# Tuning a minibinder against ribosomal protein uS9

The target is small ribosomal subunit protein uS9, from the Parcubacteria group: MKSQPKGKYFEAVGRRKTAIARVRYYPGAEKLVGKNGIKINGRDYENYFPSLRYRNSILAPLRTLKVDEGYIEVRVQGGGIMAQSEAILMGIARAMVKFSEGYKKVLRASGHLTRDSRMVERKKYGLRKARRAHQWKKR

The starting design is an 83-residue minibinder: GEEELQELKAKIKKVEMKKVMEQIRTMMQQPDDEFGPFTLESAIDFMDYEMEEMEEMLGDPGLFTDEEAEEYRAEIEELAKQQ

Predicted complex (target, then binder):
Amino acid sequence: MKSQPKGKYFEAVGRRKTAIARVRYYPGAEKLVGKNGIKINGRDYENYFPSLRYRNSILAPLRTLKVDEGYIEVRVQGGGIMAQSEAILMGIARAMVKFSEGYKKVLRASGHLTRDSRMVERKKYGLRKARRAHQWKKR
Amino acid sequence: GEEELQELKAKIKKVEMKKVMEQIRTMMQQPDDEFGPFTLESAIDFMDYEMEEMEEMLGDPGLFTDEEAEEYRAEIEELAKQQ
């Protein structure tokens, strides 16, 4: 967990095609994620995505989790507007799992942690060494 | 047959990992003014998520060997030393 002037945050990356999004979630910030609590490349998310389609996309993981409080900052680059919205969605989902491992099951069931909703079990080797443990993985 | 499937998976793996590692290199070497440099911990987490995603999409939990995963991690660790 890292400290910054805005408080502690959880950072993750989402990727879709050539689009890549660094996402930071600040759970202790006094903002509402669905209102003034999401900034993308320095702009409010409603300004960055004029279309409701893309706004609804990036809000989806937060709505699935019923998370209202906190602040999200995004640095996104590459790809087109649709790919960027998908990269941001994935980055938000991954950041929320880092904040609370308990969110993993819900987000996976809703398809927010994969580009394809197929069921797959990852090999466990990386948990044995210096590689970070994936506590949401069962085996 | 099976040989052709494994060759296709290897091609996809090679192409996608080249993109992933290039993206990690770029984020670590060209930091955002506000976000700063991409950290070793974040880069490893991102790599792990991308490998997991690829195994899920291709239906192959053994797509990456432990040795391959360690080689990619070592590359990221070397990049982090340049920060």

The site is rich in positive charge, with target Arg15, Arg22, Arg75, Arg94, Lys98 and Arg115 accompanying the hydrophobic Val13 and Ile20. The binder initially meets it with its first two helices and the loop between them. All structures and binding changes described here are computational predictions, and none has been measured. Each trial mutates the incumbent, the best binder so far, and mutations carry forward only when the variant replaces it.

Trial 1. Tryptophan goes in place of Phe38, a loop residue resting on target Val13 and Arg22. The variant scores far below the incumbent. Tryptophan reaches the same partners, but the binder shifts and loses the salt bridges from its Glu16 to target Arg15 and from its Glu50 to target Arg94. The larger ring probably fits only by displacing the surrounding interface.

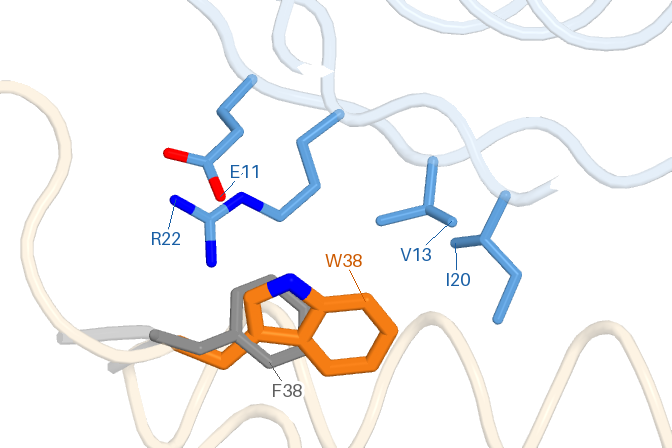
Tryptophan (orange) in place of Phe38 (gray), with target Glu11, Val13, Ile20 and Arg22 in blue. Each close-up shows one of several predicted models, with close polar atoms joined by dashes; a bond that most other predictions lack is treated as absent in the text.

Trial 2. Three mutations come together: glutamine in place of Asp48, tyrosine in place of Glu50 and glutamate in place of Pro61. Of the originals, only Glu50 is firmly engaged, pairing with target Arg15, Arg94 and Arg115. The modelled interaction gets weaker. Gln48 gains a hydrogen bond to the backbone of target Trp136 and Glu61 grazes target His134, while Tyr50 merely leans on Arg15. The lost salt bridges are the likeliest cause, though this trial cannot separate the mutations.

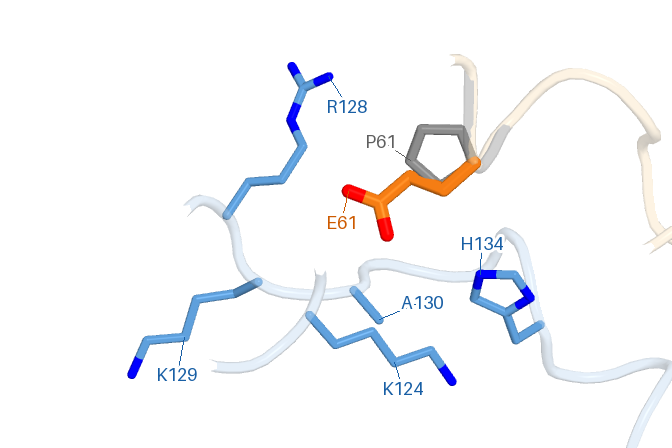
Glutamate in place of Pro61 near target Lys129, Ala130 and His134, with the old binder overlaid on the new pose.

Trial 3. Helix 2 takes glutamate in place of Met57, which only brushes target Arg115. The predicted effect is positive, and this variant becomes the incumbent. Glu57 lies against Arg115 and forms a salt bridge, while a shift in pose pairs binder Asp48 and Glu55 with target Arg139 and Lys137, respectively. An acid seems to turn a passing contact into a useful attraction.

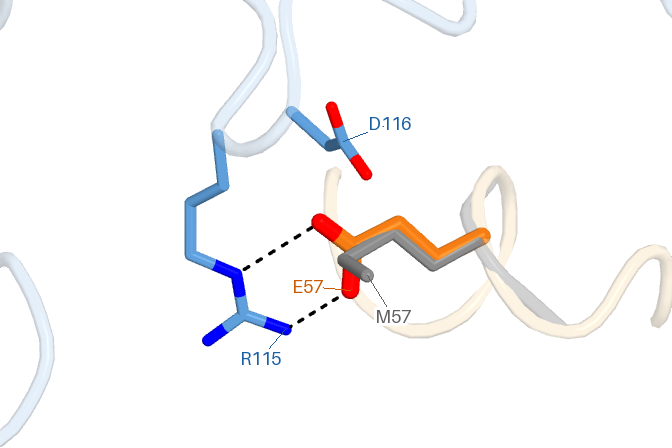
Glutamate in place of Met57 beside target Arg115 and Asp116, with the old binder overlaid on the new pose.

Trial 4. Asparagine is tried in place of Glu53, now salt-bridged to target Arg108. By the model, this design is less likely to bind. Asn53 makes only faint contact with target Leu113, and target Arg94 trades binder Glu50 for Asp45 as its partner. In this background, the new contacts apparently fail to repay the lost charge pairs.

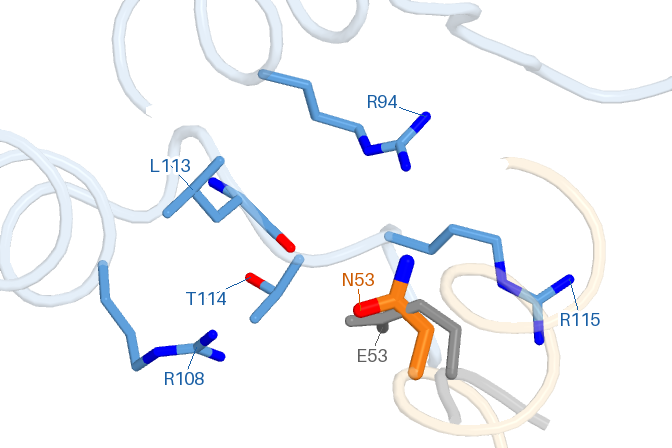
Asparagine in place of Glu53, among target Arg94, Arg108, Leu113 and Arg115.

Trial 5. Glutamine in place of Phe38 changes the side chain covering target Val13 and Arg22. The result scores below the incumbent. Gln38 hardly engages either residue, and the binder moves, exchanging some salt bridges and losing others. Taken with the tryptophan result, this suggests a preference for a hydrophobic group of about phenylalanine's size.

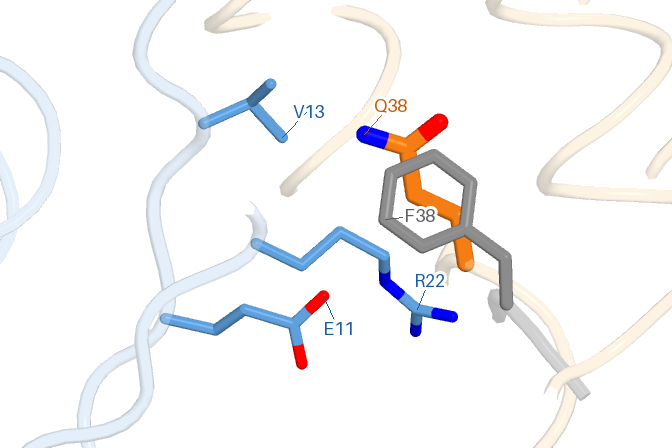
Glutamine in place of Phe38, with target Glu11, Val13 and Arg22.

Trial 6. Helix 1 receives arginine in place of Glu16, a salt-bridge partner of target Arg15. The mutation is predicted to be severely damaging. Two positive side chains now sit close together, and in the shifted pose binder Glu50 lets go of target Arg94 and Arg115. Replacing attraction with repulsion plausibly unsettles the neighboring contacts too.

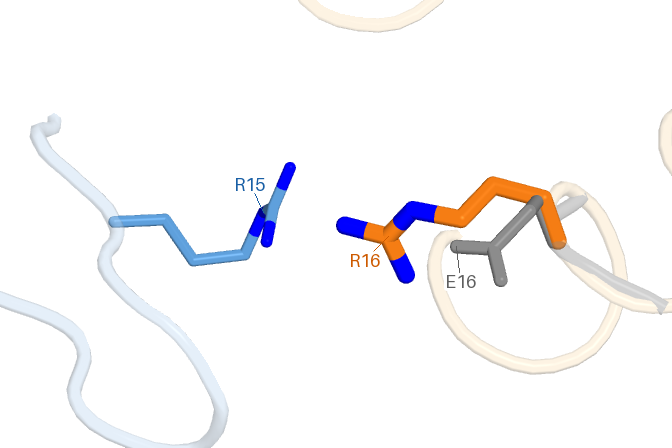
Arginine in place of Glu16 near target Arg15, with the old binder overlaid on the new pose.

Trial 7. Aspartate goes in place of Phe35, a loop residue that nestles against target Arg22, Arg24, Glu73, Val74 and Arg75 and makes a backbone hydrogen bond to Arg24. The modelled interaction gets much weaker. The variant cannot be placed reliably, so its contacts are unknown. Arginines offer flat groups and long carbon chains for a ring to lie on, and a small acid probably cannot replace that packing.

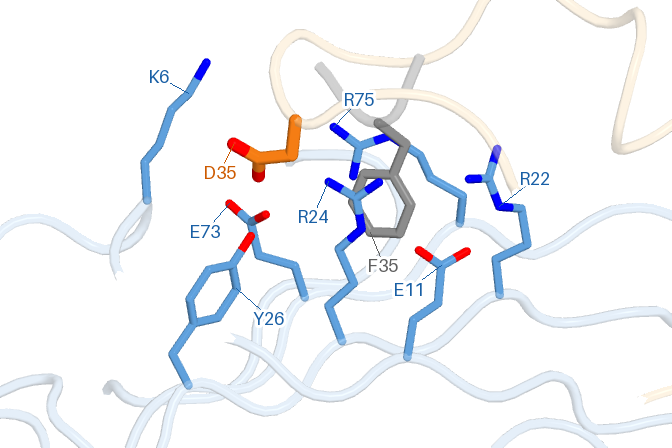
Aspartate in place of Phe35, laid onto the earlier pose among target Arg22, Arg24, Glu73 and Arg75.

Trial 8. Next is methionine in place of Phe46, which reaches from helix 2 to target Val13, Arg15 and Ile20. The change is predicted to be tolerated, scoring about level, and the incumbent stays. Met46 makes only light contacts, but the shifted binder gains others, including a salt bridge from its Asp33 to target Arg22. Gains and losses may simply cancel.

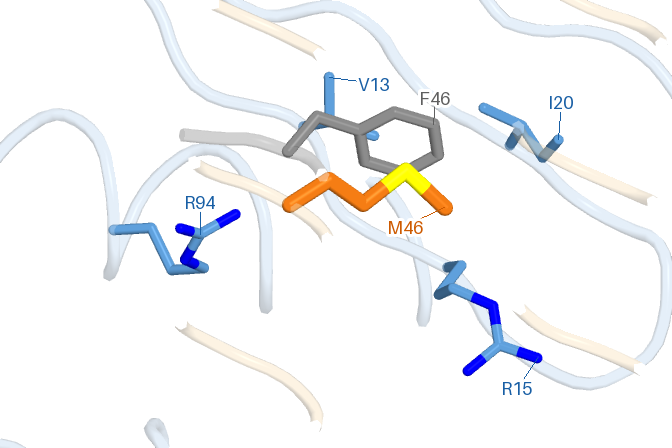
Methionine in place of Phe46, with target Val13, Arg15, Ile20 and Arg94.

Trial 9. This variant has arginine in place of Glu56, phenylalanine in place of Glu70 and tyrosine in place of Arg73. Glu56 pairs with target Arg108, while the other two lie near target Arg139. The predicted effect is strongly negative. Arg56 settles on target Thr114 without a salt bridge, and neither new ring holds a contact. Reversing a charge beside a basic surface is a reasonable suspect, but its share is unknown.

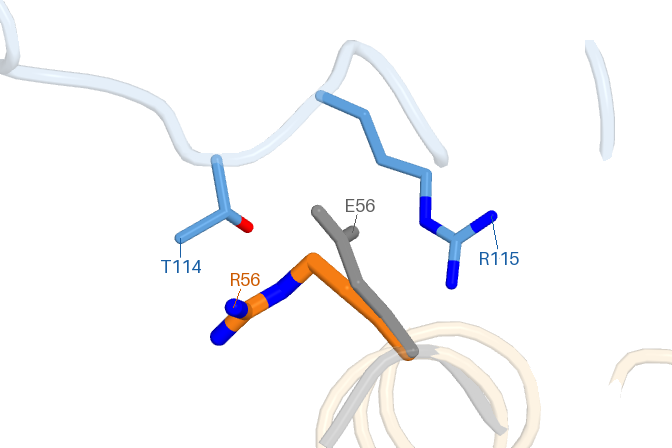
Arginine in place of Glu56 by target Thr114 and Arg115, with the old binder overlaid on the new pose.

Trial 10. Tyrosine in place of Glu50 returns on its own, at the position that bridges target Arg15, Arg94 and Arg115. It scores far below the incumbent. The ring keeps contact with Arg15, but the salt bridges vanish and the pose moves. This cluster of arginines appears to need a negative charge, which supports the suspicion from trial 2.

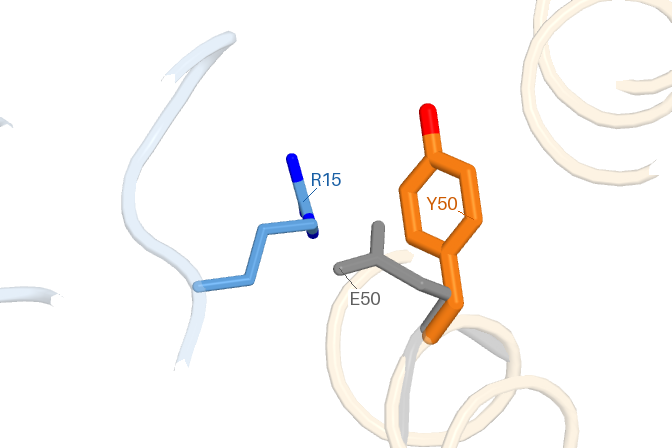
Tyrosine in place of Glu50 beside target Arg15, with the old binder overlaid on the new pose.

Trial 11. The binder takes tyrosine in place of Met51, aspartate in place of Glu53 and leucine in place of Phe64. Met51 rests on target Trp136, Glu53 pairs with target Arg108, and Phe64 skims target His134 and Trp136. The combination is predicted to be damaging. Tyr51 and Leu64 find no lasting partners, and Asp53 makes only glancing contacts. Lost packing and the lost salt bridge could both contribute.

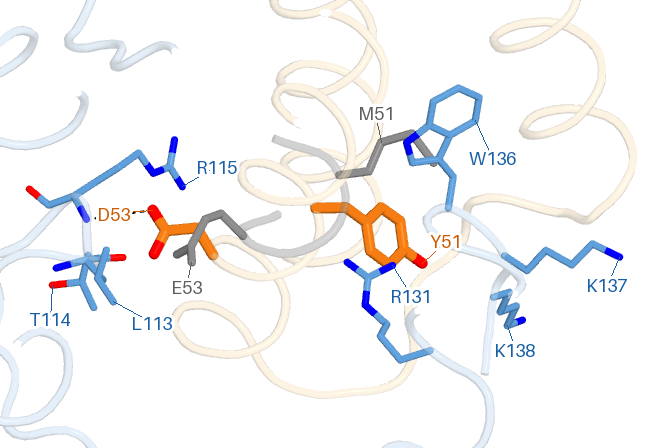
Aspartate in place of Glu53 and tyrosine in place of Met51, with target Leu113, Arg115, Trp136 and Lys137.

Trial 12. Aspartate in place of Glu50 offers the same charge to target Arg15, Arg94 and Arg115, on a side chain one carbon shorter. The model finds this design much less likely to bind. Asp50 retains only the bridge to Arg15. Charge alone therefore seems insufficient, and glutamate's reach is probably what lets it serve the whole cluster.

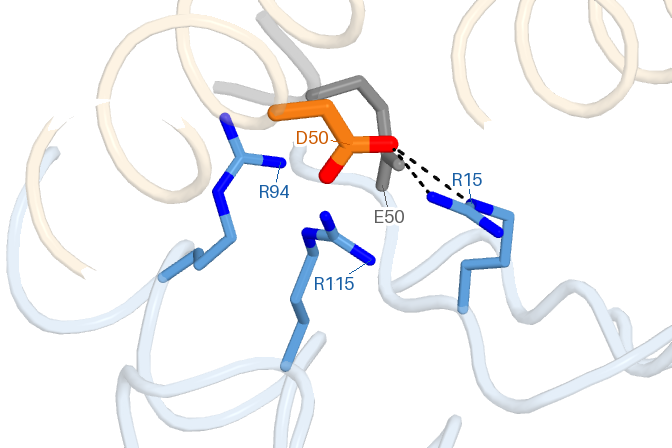
Aspartate in place of Glu50, with target Arg15, Arg94 and Arg115.

Trial 13. Serine goes in place of Tyr49, a helix 2 residue lying against target Arg94. The variant scores above the incumbent and replaces it. Ser49 still contacts Arg94, binder Asp45 now presses against target Lys98, and binder Glu52 takes over target Arg108 from Glu56. Removing bulk may let the helix seat more comfortably, although the contacts give no clear explanation.

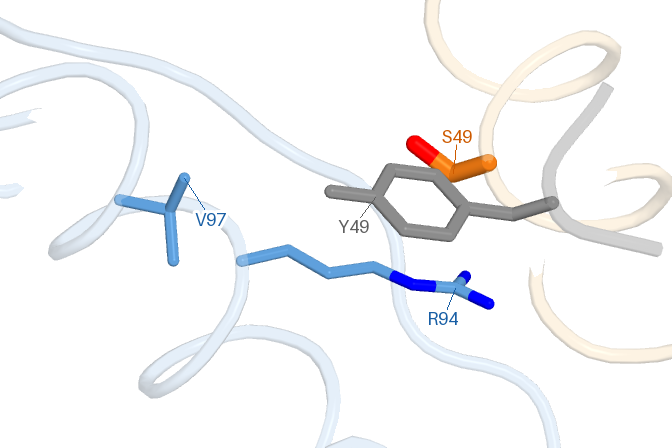
Serine in place of Tyr49, next to target Arg94 and Val97.

Trial 14. Glutamate in place of Leu5 arrives with isoleucine in place of Gly36 and aspartate in place of Pro61. Leu5 has no stable target contact, the Gly36 backbone hydrogen-bonds to target Arg22, and Pro61 grazes the target's tail around His134. The modelled interaction gets far weaker. Glu5 stays unengaged, Ile36 keeps the backbone bond and Asp61 meets target Arg131, but binder Phe35 and Pro37 lose backbone bonds to target Arg24 and Arg22. A branched residue may distort a loop shaped around glycine, though that mutation is not tested alone.

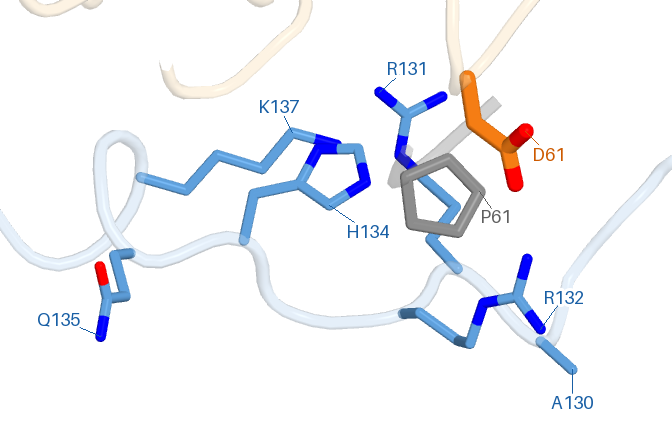
Aspartate in place of Pro61, near target Arg131, Arg132 and His134.

Trial 15. Arginine in place of Glu16 is tried on the current incumbent, where the glutamate pairs with both target Arg15 and Arg115. The predicted effect is again strongly negative. The binder shifts, leaving Arg16 without any consistent partner. The same outcome in two backgrounds suggests that this basic patch favors an acid opposite it.

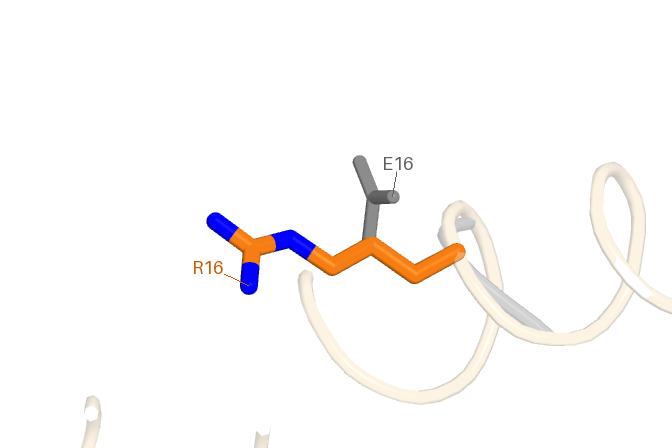
Arginine in place of Glu16, with the old binder overlaid on the new pose.

Trial 16. Helix 2 gets isoleucine in place of Asp45, which both lies against target Lys98 and forms a salt bridge with it. This design scores far below the incumbent. Ile45 preserves the packing, but the charge pair is gone and the pose shifts. The aspartate's value is probably mostly electrostatic.

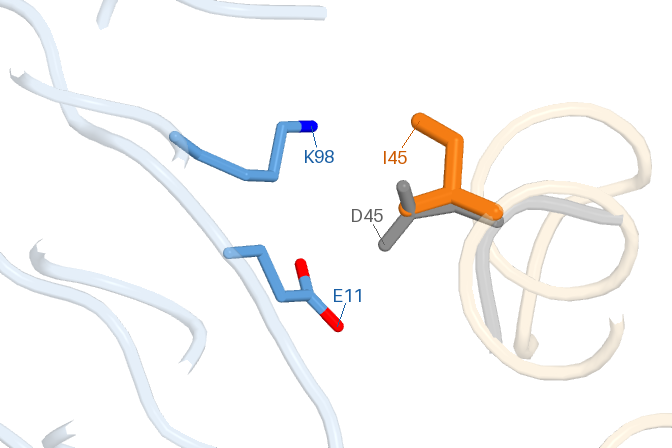
Isoleucine in place of Asp45, with target Glu11 and Lys98.

Trial 17. Arginine in place of Glu50 reverses the charge facing target Arg15, Arg94 and Arg115. Binding becomes much less likely, by the model. The binder adopts a different pose, with Arg50 against the like-charged Arg15. Repulsion probably compounds the loss of salt bridges already seen with tyrosine and aspartate.

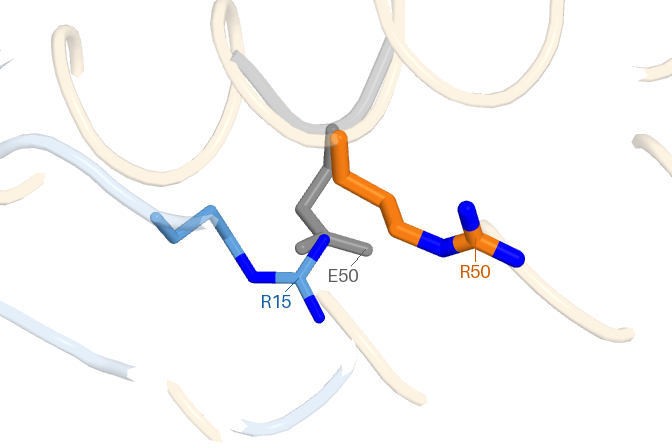
Arginine in place of Glu50 beside target Arg15, with the old binder overlaid on the new pose.

Trial 18. The mutations are lysine in place of Ser42, leucine in place of Asp48 and asparagine in place of Glu53. Ser42 and Asp48 only brush target Glu11 and Trp136, respectively, while Glu53 now engages target Arg94 and Arg115. The set is predicted to be advantageous and gives a new incumbent. Lys42 forms a salt bridge with Glu11 despite the nearby target Arg22 and Arg24, Leu48 lies against target Trp136 and Arg139, and Asn53 hydrogen-bonds to the backbone of target Leu113. Asn53 alone scores lower in trial 4, so its companions may outweigh it, or the changed background may suit it. No single mutation can be credited.

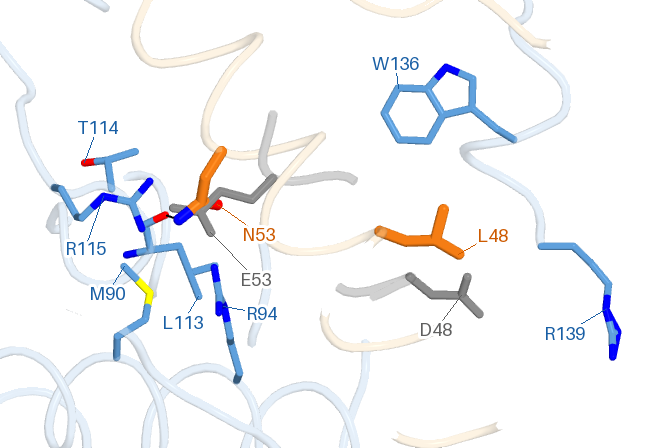
Asparagine in place of Glu53 and leucine in place of Asp48, with target Arg94, Leu113, Trp136 and Arg139.

The best design overall comes from trial 18 and scores far above the start, with a confidently predicted interface. It carries Lys42, Leu48, Ser49, Asn53 and Glu57: GEEELQELKAKIKKVEMKKVMEQIRTMMQQPDDEFGPFTLEKAIDFMLSEMENMEEELGDPGLFTDEEAEEYRAEIEELAKQQ

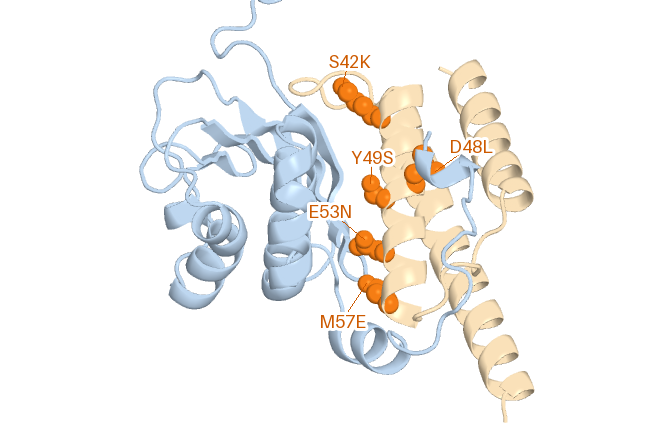
The final complex, with the target in pale blue, the binder in pale orange and side chains that differ from the start as orange spheres.

What the predictions favor against this target is, first, well-placed acids. Binder Glu50 appears to need both its charge and its length to span target Arg15, Arg94 and Arg115. Around it, binder Glu16 pairs with target Arg15, Asp45 with target Lys98, and Glu57 with target Arg115.

They also favor an aromatic binder loop, with Phe35 and Phe38 lying across the target's strands and glycine probably best kept at position 36. Along helix 2, position 46 accepts phenylalanine or methionine, and serine is preferred to tyrosine at 49. Lys42 opposite target Glu11, Leu48 against target Trp136 and Asn53 beside target Leu113 are supported as a set.

The changes to avoid, by the model, are positive charges at binder positions 16 and 50, a shorter or neutral side chain at 50, a hydrophobic replacement for the acid at 45, a small acid at 35, and a bulkier or polar substitute for Phe38.